The target is a transcriptional regulator from Acinetobacter, or possibly one domain of it. The site is a mostly helical surface with adjoining loops.

Target sequence: MQNLKEINRAELAKRRKDIFESLKPEDQIKLRKFQATIRVQFCNQQAAAEAFDCSQGSISRYLSGEVPVPYNVARRLEELTNGAIKVDQILRD

Starting minibinder, 89 residues: SLDEKLREEAAELLREALEEGDYERMAEIIAEFVEKEGASPEVVAEALKELGLSDKQKRALGKAMFRLMQERKKASDAFYNIIYLMAEQ

Predicted starting complex, target first:
Amino acid sequence: MQNLKEINRAELAKRRKDIFESLKPEDQIKLRKFQATIRVQFCNQQAAAEAFDCSQGSISRYLSGEVPVPYNVARRLEELTNGAIKVDQILRD
Amino acid sequence: SLDEKLREEAAELLREALEEGDYERMAEIIAEFVEKEGASPEVVAEALKELGLSDKQKRALGKAMFRLMQERKKASDAFYNIIYLMAEQ
Repeated sequence: MQNLKEINRAELAKRRKDIFESLKPEDQIKLRKFQATIRVQFCNQQAAAEAFDCSQGSISRYLSGEVPVPYNVARRLEELTNGAIKVDQILRD
Repeated sequence: SLDEKLREEAAELLREALEEGDYERMAEIIAEFVEKEGASPEVVAEALKELGLSDKQKRALGKAMFRLMQERKKASDAFYNIIYLMAEQ
């Protein structure tokens, strides 16, 4: 029985939902673009963290929307995707 | 309901393309349902869930969806939402 694991996952999902719903509509769109791009570009968050030379914790906070994606990460994504995603589609105001 | 009908129709067409390994056609089918039939990202994601895609298949479809947006020179908020919802399955 893994009730503690299930509770922790539910609490994380609730927190991510709350963060997302707190964002302005335009920032919600930008976050979804970031999330989709990361999922397409990398097999896991560790690979993304290595590509951006940052911690997995930082990637997790960018993905949840708790912390805005910084310019250097957005620019690196534009480079990696050969322009399929642009900095201005990701940076929040 | 309309949403249930759209989900069933999308799943049928997507399954046919998946059986052929044609991720480019899957992306085109998704675009048709979103743009012409008014299917929401959630309806399409539910249709995709019925297919039981592996993580590799989800990434392949996501890449095909990015390529289609690039070819059309047209970003699609619905496409980004669908990719995200599919990955969270």

The site spans target Arg32 to Cys43 and Thr81 to Gln89, and the binder faces it with helices 4 and 5. All structures and outcomes here are computed, and none is measured in an experiment. Each design mutates the current lead, meaning the best binder so far.

## Design 1: position 70

Problem: Binder Gln70, in helix 4, rests against target Ala84. How does Gln70→Val affect complex formation?

Solution: Complex formation is predicted to be favoured, and this becomes the current lead. Valine keeps the contact and probably suits the nonpolar alanine better. Among other shifts, binder Arg59 reaches target Val40, and binder Asp77 trades target Ile29 for a salt bridge with Lys33.

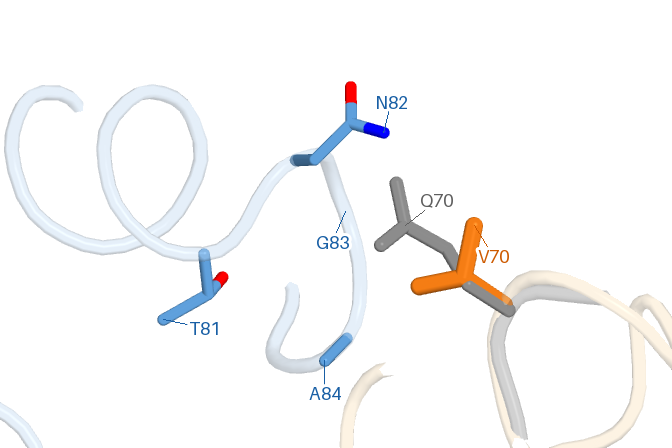
Gln70→Val near target Asn82 and Ala84, with the old binder laid onto the new pose (old side chain gray, new orange, target residues blue). Dashes in these pictures mark polar contacts in a single prediction; some don't hold up in repeat predictions, and the text doesn't count them.

## Design 2: positions 63 and 70

Problem: Binder Lys63 and Val70 touch target Val40 and Ala84, respectively. Would a variant with Lys63→Gly and Val70→Leu bind less well than the current lead?

Solution: Yes, it is predicted to bind far less well, and no reliable complex emerges. Glycine may loosen helix 4, or leucine may crowd the target; the two effects cannot be separated.

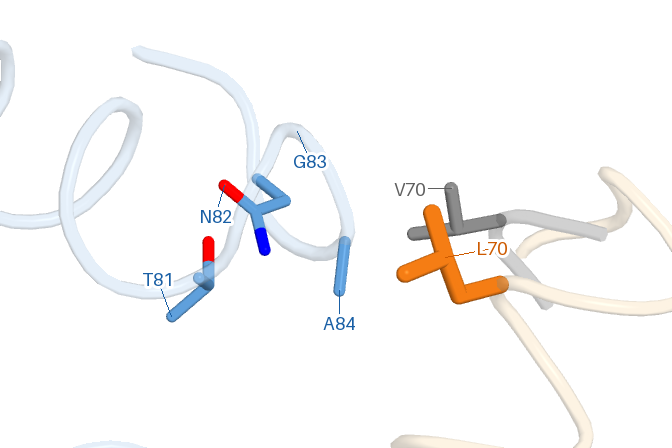
Val70→Leu beside target Thr81 to Ala84.

## Design 3: position 80

Problem: Binder Tyr80, in helix 5, lies against target Lys33 and Ile85 and hydrogen-bonds to target Gln89 and the Ala84 backbone. Would Tyr80→Phe make the binder better?

Solution: Probably, yes: the predicted gain is large, and the mutation is kept. Phenylalanine retains the packing without either hydrogen bond. Those bonds may not have repaid the cost of taking the hydroxyl out of water.

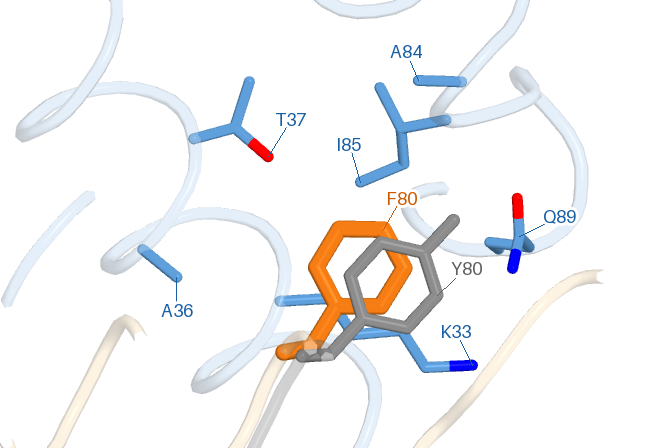
Tyr80→Phe among target Lys33, Ala84, Ile85 and Gln89.

## Design 4: positions 59 and 69

Problem: In helix 4, binder Arg59 contacts target Val40 and Cys43, while binder Met69 grazes target Ala84. What do Arg59→Ile and Met69→Gln together do to binding strength?

Solution: Predicted binding strength falls sharply. Gln69 hydrogen-bonds to the target's Ala84 backbone, but Ile59 only brushes target Arg39 and Val40. Lost reach is a plausible cause, though either mutation could be responsible.

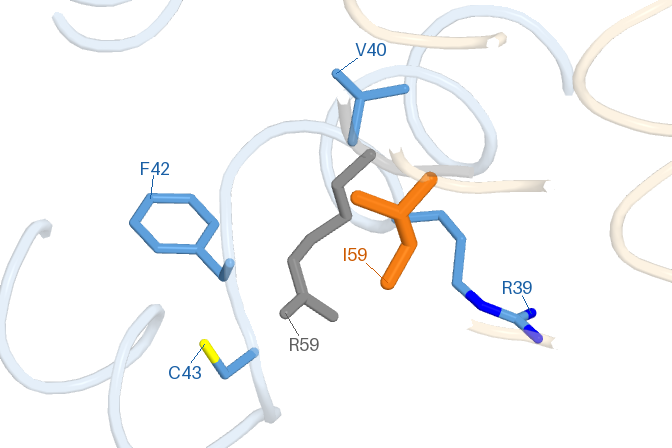
Arg59→Ile near target Arg39, Val40 and Cys43.

## Design 5: position 83

Problem: Binder Ile83, in helix 5, sits on target Ala36. What does Ile83→Lys mean for complex formation?

Solution: Complex formation is predicted to be strongly disfavoured, and the binder cannot be placed with confidence. Lysine probably brings an unpaired charge into a nonpolar patch.

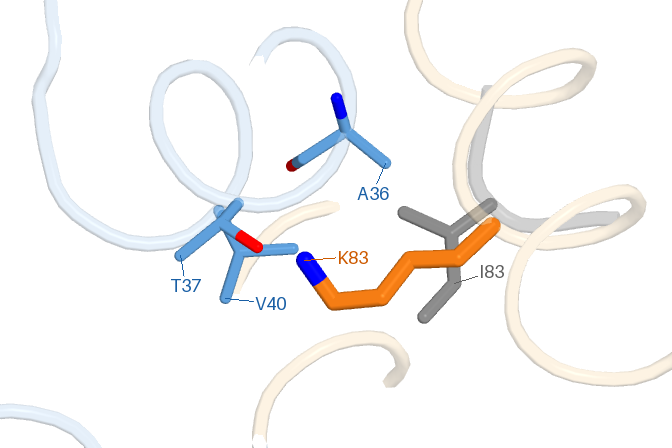
Ile83→Lys, laid onto the earlier design's pose, near target Ala36, Thr37 and Val40.

## Design 6: position 77

Problem: Binder Asp77, in helix 5, forms a salt bridge with target Lys33. Would the Asp77→Pro variant bind less well than the current lead?

Solution: Yes, modelled binding is much weaker. Proline makes no lasting target contact, and other contacts rearrange, with binder Tyr84 losing its hydrogen bond to target Arg32. Both the missing charge and proline's tendency to distort helices may contribute.

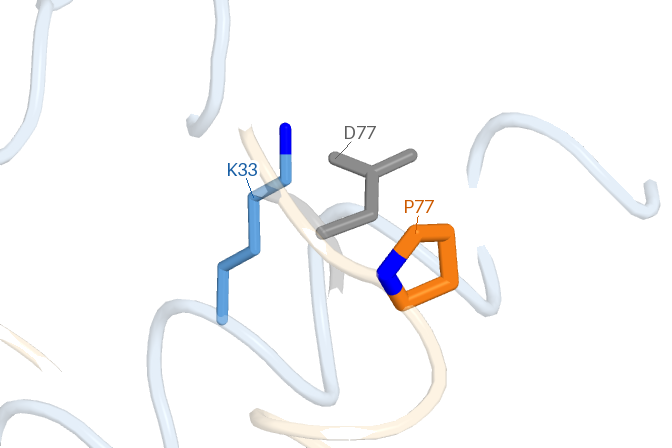
Asp77→Pro beside target Lys33.

## Design 7: position 59

Problem: Binder Arg59 lies along target Val40 and Cys43. Would Arg59→Lys improve the binder?

Solution: Probably not; the prediction is far worse. Lysine exchanges that packing for a hydrogen bond to the target's Arg39 backbone, while binder Val70 gains target Asn82. Positive charge alone seems insufficient, so arginine's length and flat tip may matter.

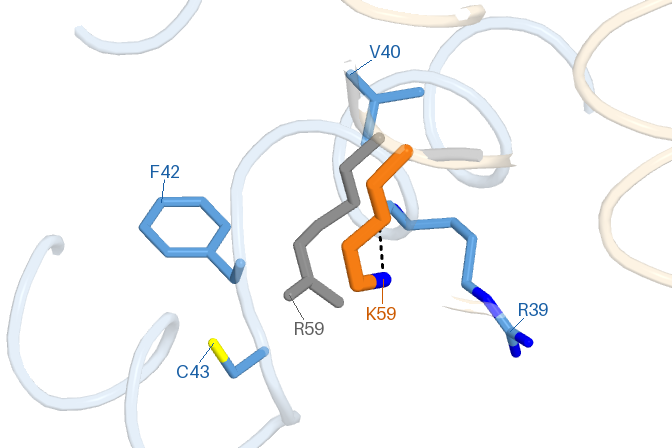
Arg59→Lys near target Arg39, Val40 and Cys43.

## Design 8: position 59

Problem: Binder Arg59 still contacts target Val40 and Cys43 in the current lead. What is the impact of Arg59→Pro on binding strength?

Solution: Computed binding strength drops steeply. Proline only skims target Val40; it probably lacks the reach and may also disturb helix 4.

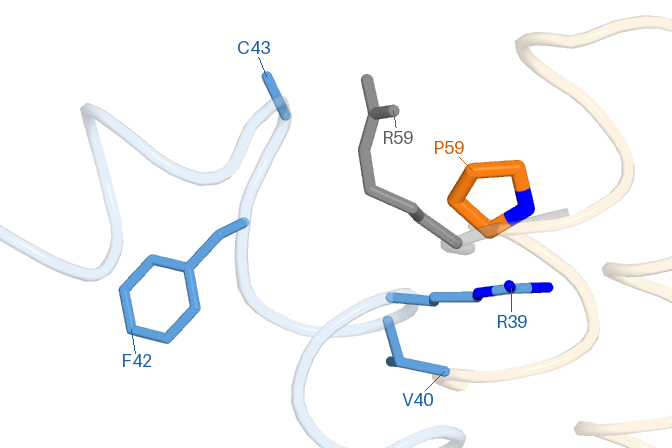
Arg59→Pro near target Val40 and Cys43.

## Design 9: positions 20 and 37

Problem: Binder Glu20 (helix 1) and Glu37 (helix 2) have no consistent contact with the target. How do Glu20→Lys and Glu37→Arg together affect complex formation?

Solution: Complex formation is predicted to be favoured, and both mutations are carried forward. Neither new residue settles against the target, so contacts do not explain the gain, and neither can be credited alone.

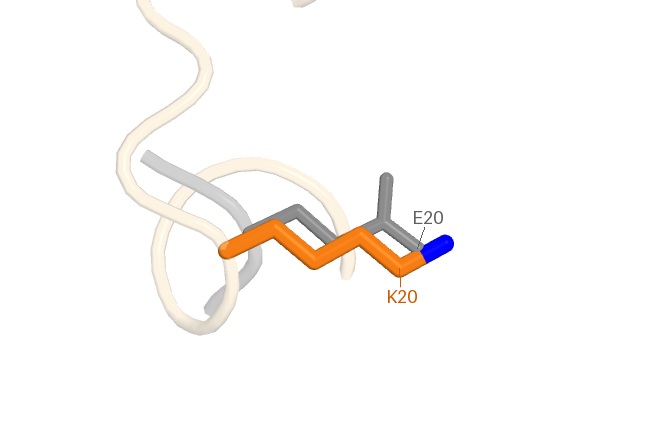
Glu20→Lys, with no target residue close enough to draw.

## Design 10: position 84

Problem: Binder Tyr84, in helix 5, leans on target Arg32 and Gln35 and hydrogen-bonds to that arginine. Would the Tyr84→Glu variant bind less well than the current lead?

Solution: Yes, it is expected to bind far less well, with no dependable placement on the target. Glutamate could in principle pair with arginine, but apparently cannot replace the ring's broad surface.

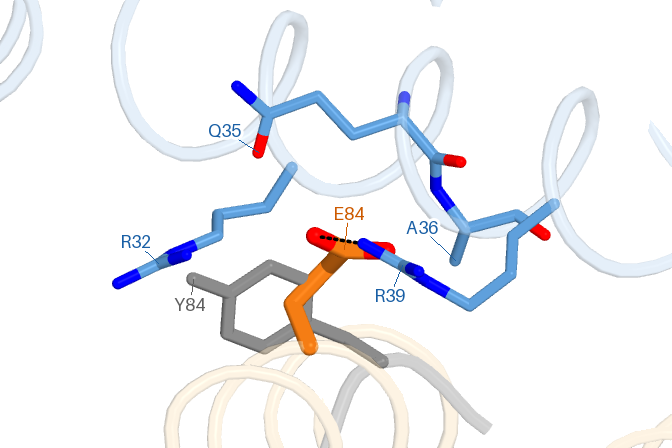
Tyr84→Glu near target Arg32, Gln35 and Arg39.

## Design 11: position 80

Problem: Binder Phe80 nestles against target Lys33 and Ile85. Would Phe80→Glu make the binder better?

Solution: Probably not; it looks worse in the prediction. Glu80 forms a salt bridge with target Lys33, but binder Asp77 loses its own, and binder Ile83 leaves target Ala36, among other shifts. The design seems to give up nonpolar packing merely to relocate a salt bridge.

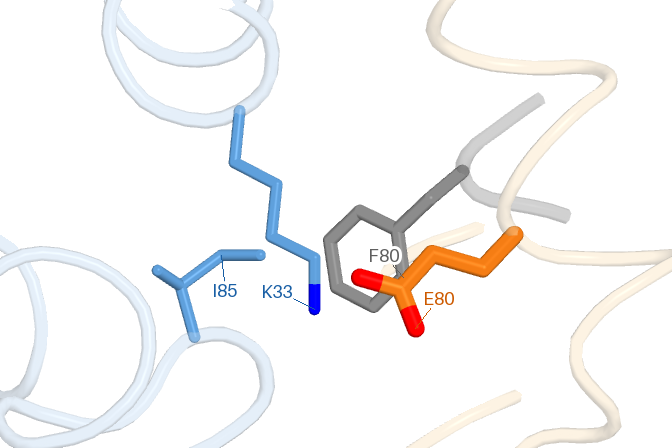
Phe80→Glu near target Lys33 and Ile85, with the old binder laid onto the new pose.

## Design 12: position 87

Problem: Binder Ala87, in helix 5, touches target Arg39 and hydrogen-bonds to it through the binder's backbone. How does Ala87→Phe change binding strength?

Solution: Predicted binding strength increases, making this the current lead. The ring covers target Arg39 and Val40. The added packing probably outweighs losing both the hydrogen bond and binder Glu88's salt bridge to target Arg39.

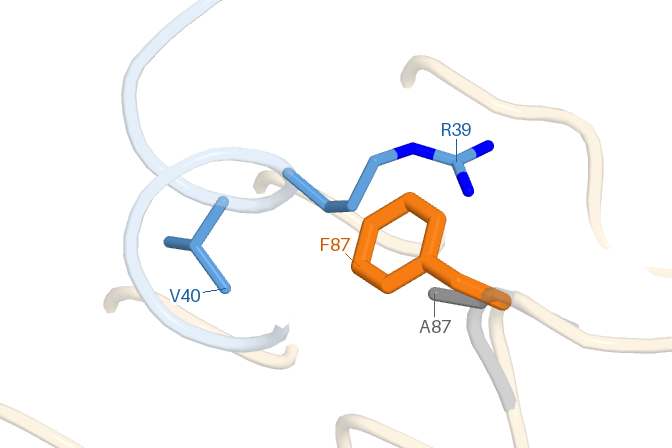
Ala87→Phe beside target Arg39 and Val40.

## Design 13: position 80

Problem: Binder Phe80 contacts target Lys33 and Ile85. What is the outcome of Phe80→Leu for complex formation?

Solution: Complex formation is predicted to be disfavoured. Leucine keeps both partners, and binder Phe66 gains target Ile85, so the contacts offer no clear explanation. A flat ring may simply fit better than a branched chain.

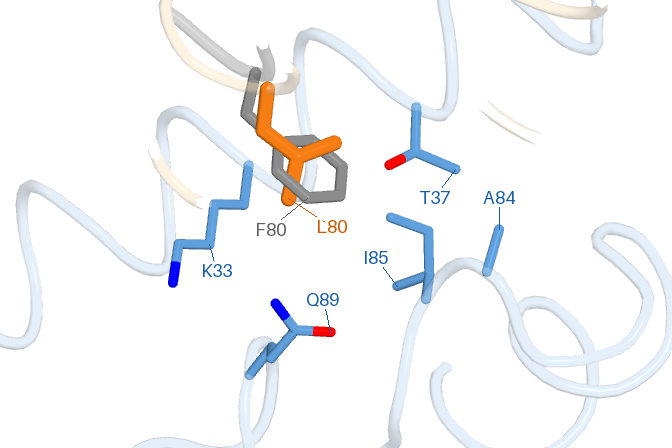
Phe80→Leu among target Lys33, Thr37 and Ile85.

## Design 14: position 66

Problem: Binder Phe66, in helix 4, spans target Thr37, Val40, Thr81 and Ala84. Would the Phe66→Leu variant bind less well than the current lead?

Solution: No, it is predicted to bind about as well, and the lead keeps Phe66. Leucine touches only target Val40 and Ala84, suggesting that nonpolar contact with those two is enough.

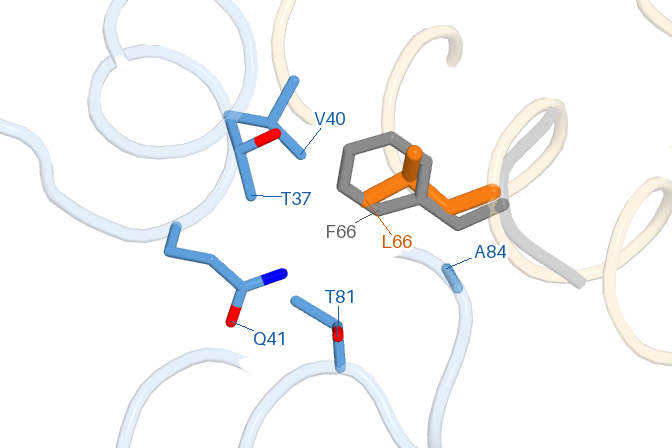
Phe66→Leu among target Thr37, Val40, Thr81 and Ala84.

## Design 15: position 84

Problem: Binder Tyr84 still meets target Arg32 and Gln35, hydrogen-bonding to the former. Would Tyr84→Glu improve a binder that now carries Phe87?

Solution: Probably not; it is predicted to be worse. Glu84 rests on target Arg32 without a salt bridge, and the hydrogen bond and the contact with target Gln35 disappear. The loss is milder than before, perhaps because binder Phe87 helps anchor the helix.

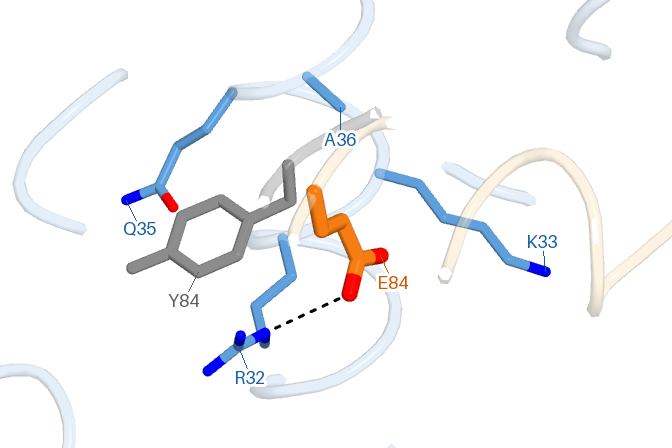
Tyr84→Glu near target Arg32, Lys33 and Gln35.

## Design 16: position 66

Problem: Binder Phe66 covers target Thr37, Val40, Thr81 and Ala84. What impact does Phe66→Lys have on binding strength?

Solution: Modelled binding strength decreases greatly. Lysine touches target Val40 and Ala84 just as leucine does, so the likely cost is burying its charge against nonpolar residues.

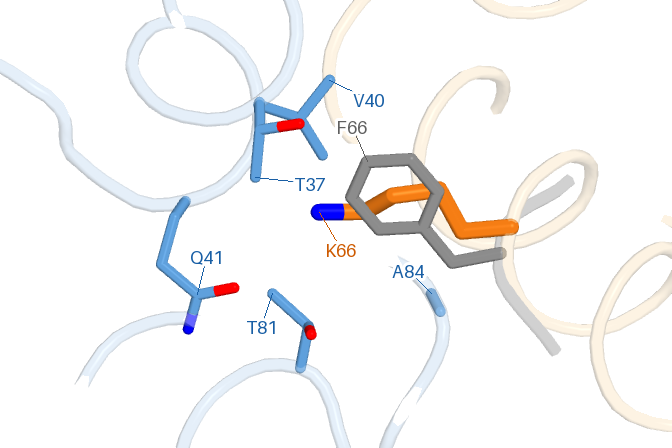
Phe66→Lys among target Thr37, Val40, Thr81 and Ala84.

## What this target wants

The best overall is design 12, carrying Glu20→Lys, Glu37→Arg, Gln70→Val, Tyr80→Phe and Ala87→Phe. It is predicted to bind far better than the starting binder, with a confidently modelled interface.

Final sequence: SLDEKLREEAAELLREALEKGDYERMAEIIAEFVEKRGASPEVVAEALKELGLSDKQKRALGKAMFRLMVERKKASDAFFNIIYLMFEQ

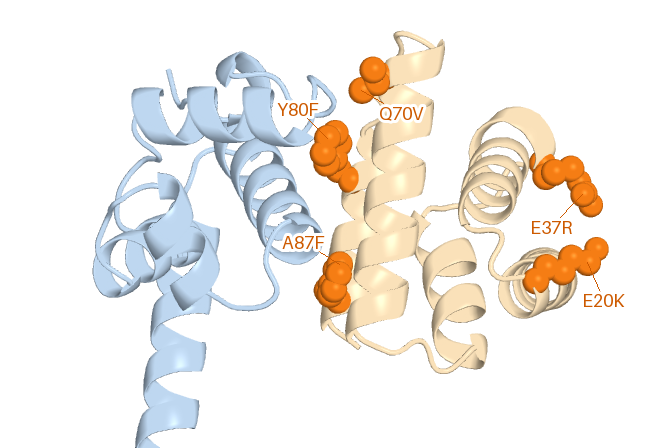
The whole final complex, with the target pale blue, the binder pale orange and side chains that differ from the start as orange spheres.

The predictions favour nonpolar cover for target Ala36, Val40, Ala84 and Ile85. On the binder, that means phenylalanine or leucine at 66, valine at 70, isoleucine at 83, and phenylalanine at 80 and 87. Around this core, they favour keeping binder Arg59 against target Val40 and Cys43, binder Asp77 paired with target Lys33, and binder Tyr84 on target Arg32 and Gln35. Binder Lys63 also touches target Val40, though its contribution is not isolated, and binder Lys20 with Arg37 helps for reasons that remain unclear.

The predictions argue against lysine at binder positions 66 or 83, proline at 59 or 77, a shorter side chain at 59, and giving up the rings at 80 or 84. At this site, they generally favour well-fitted nonpolar packing over an extra hydrogen bond or salt bridge.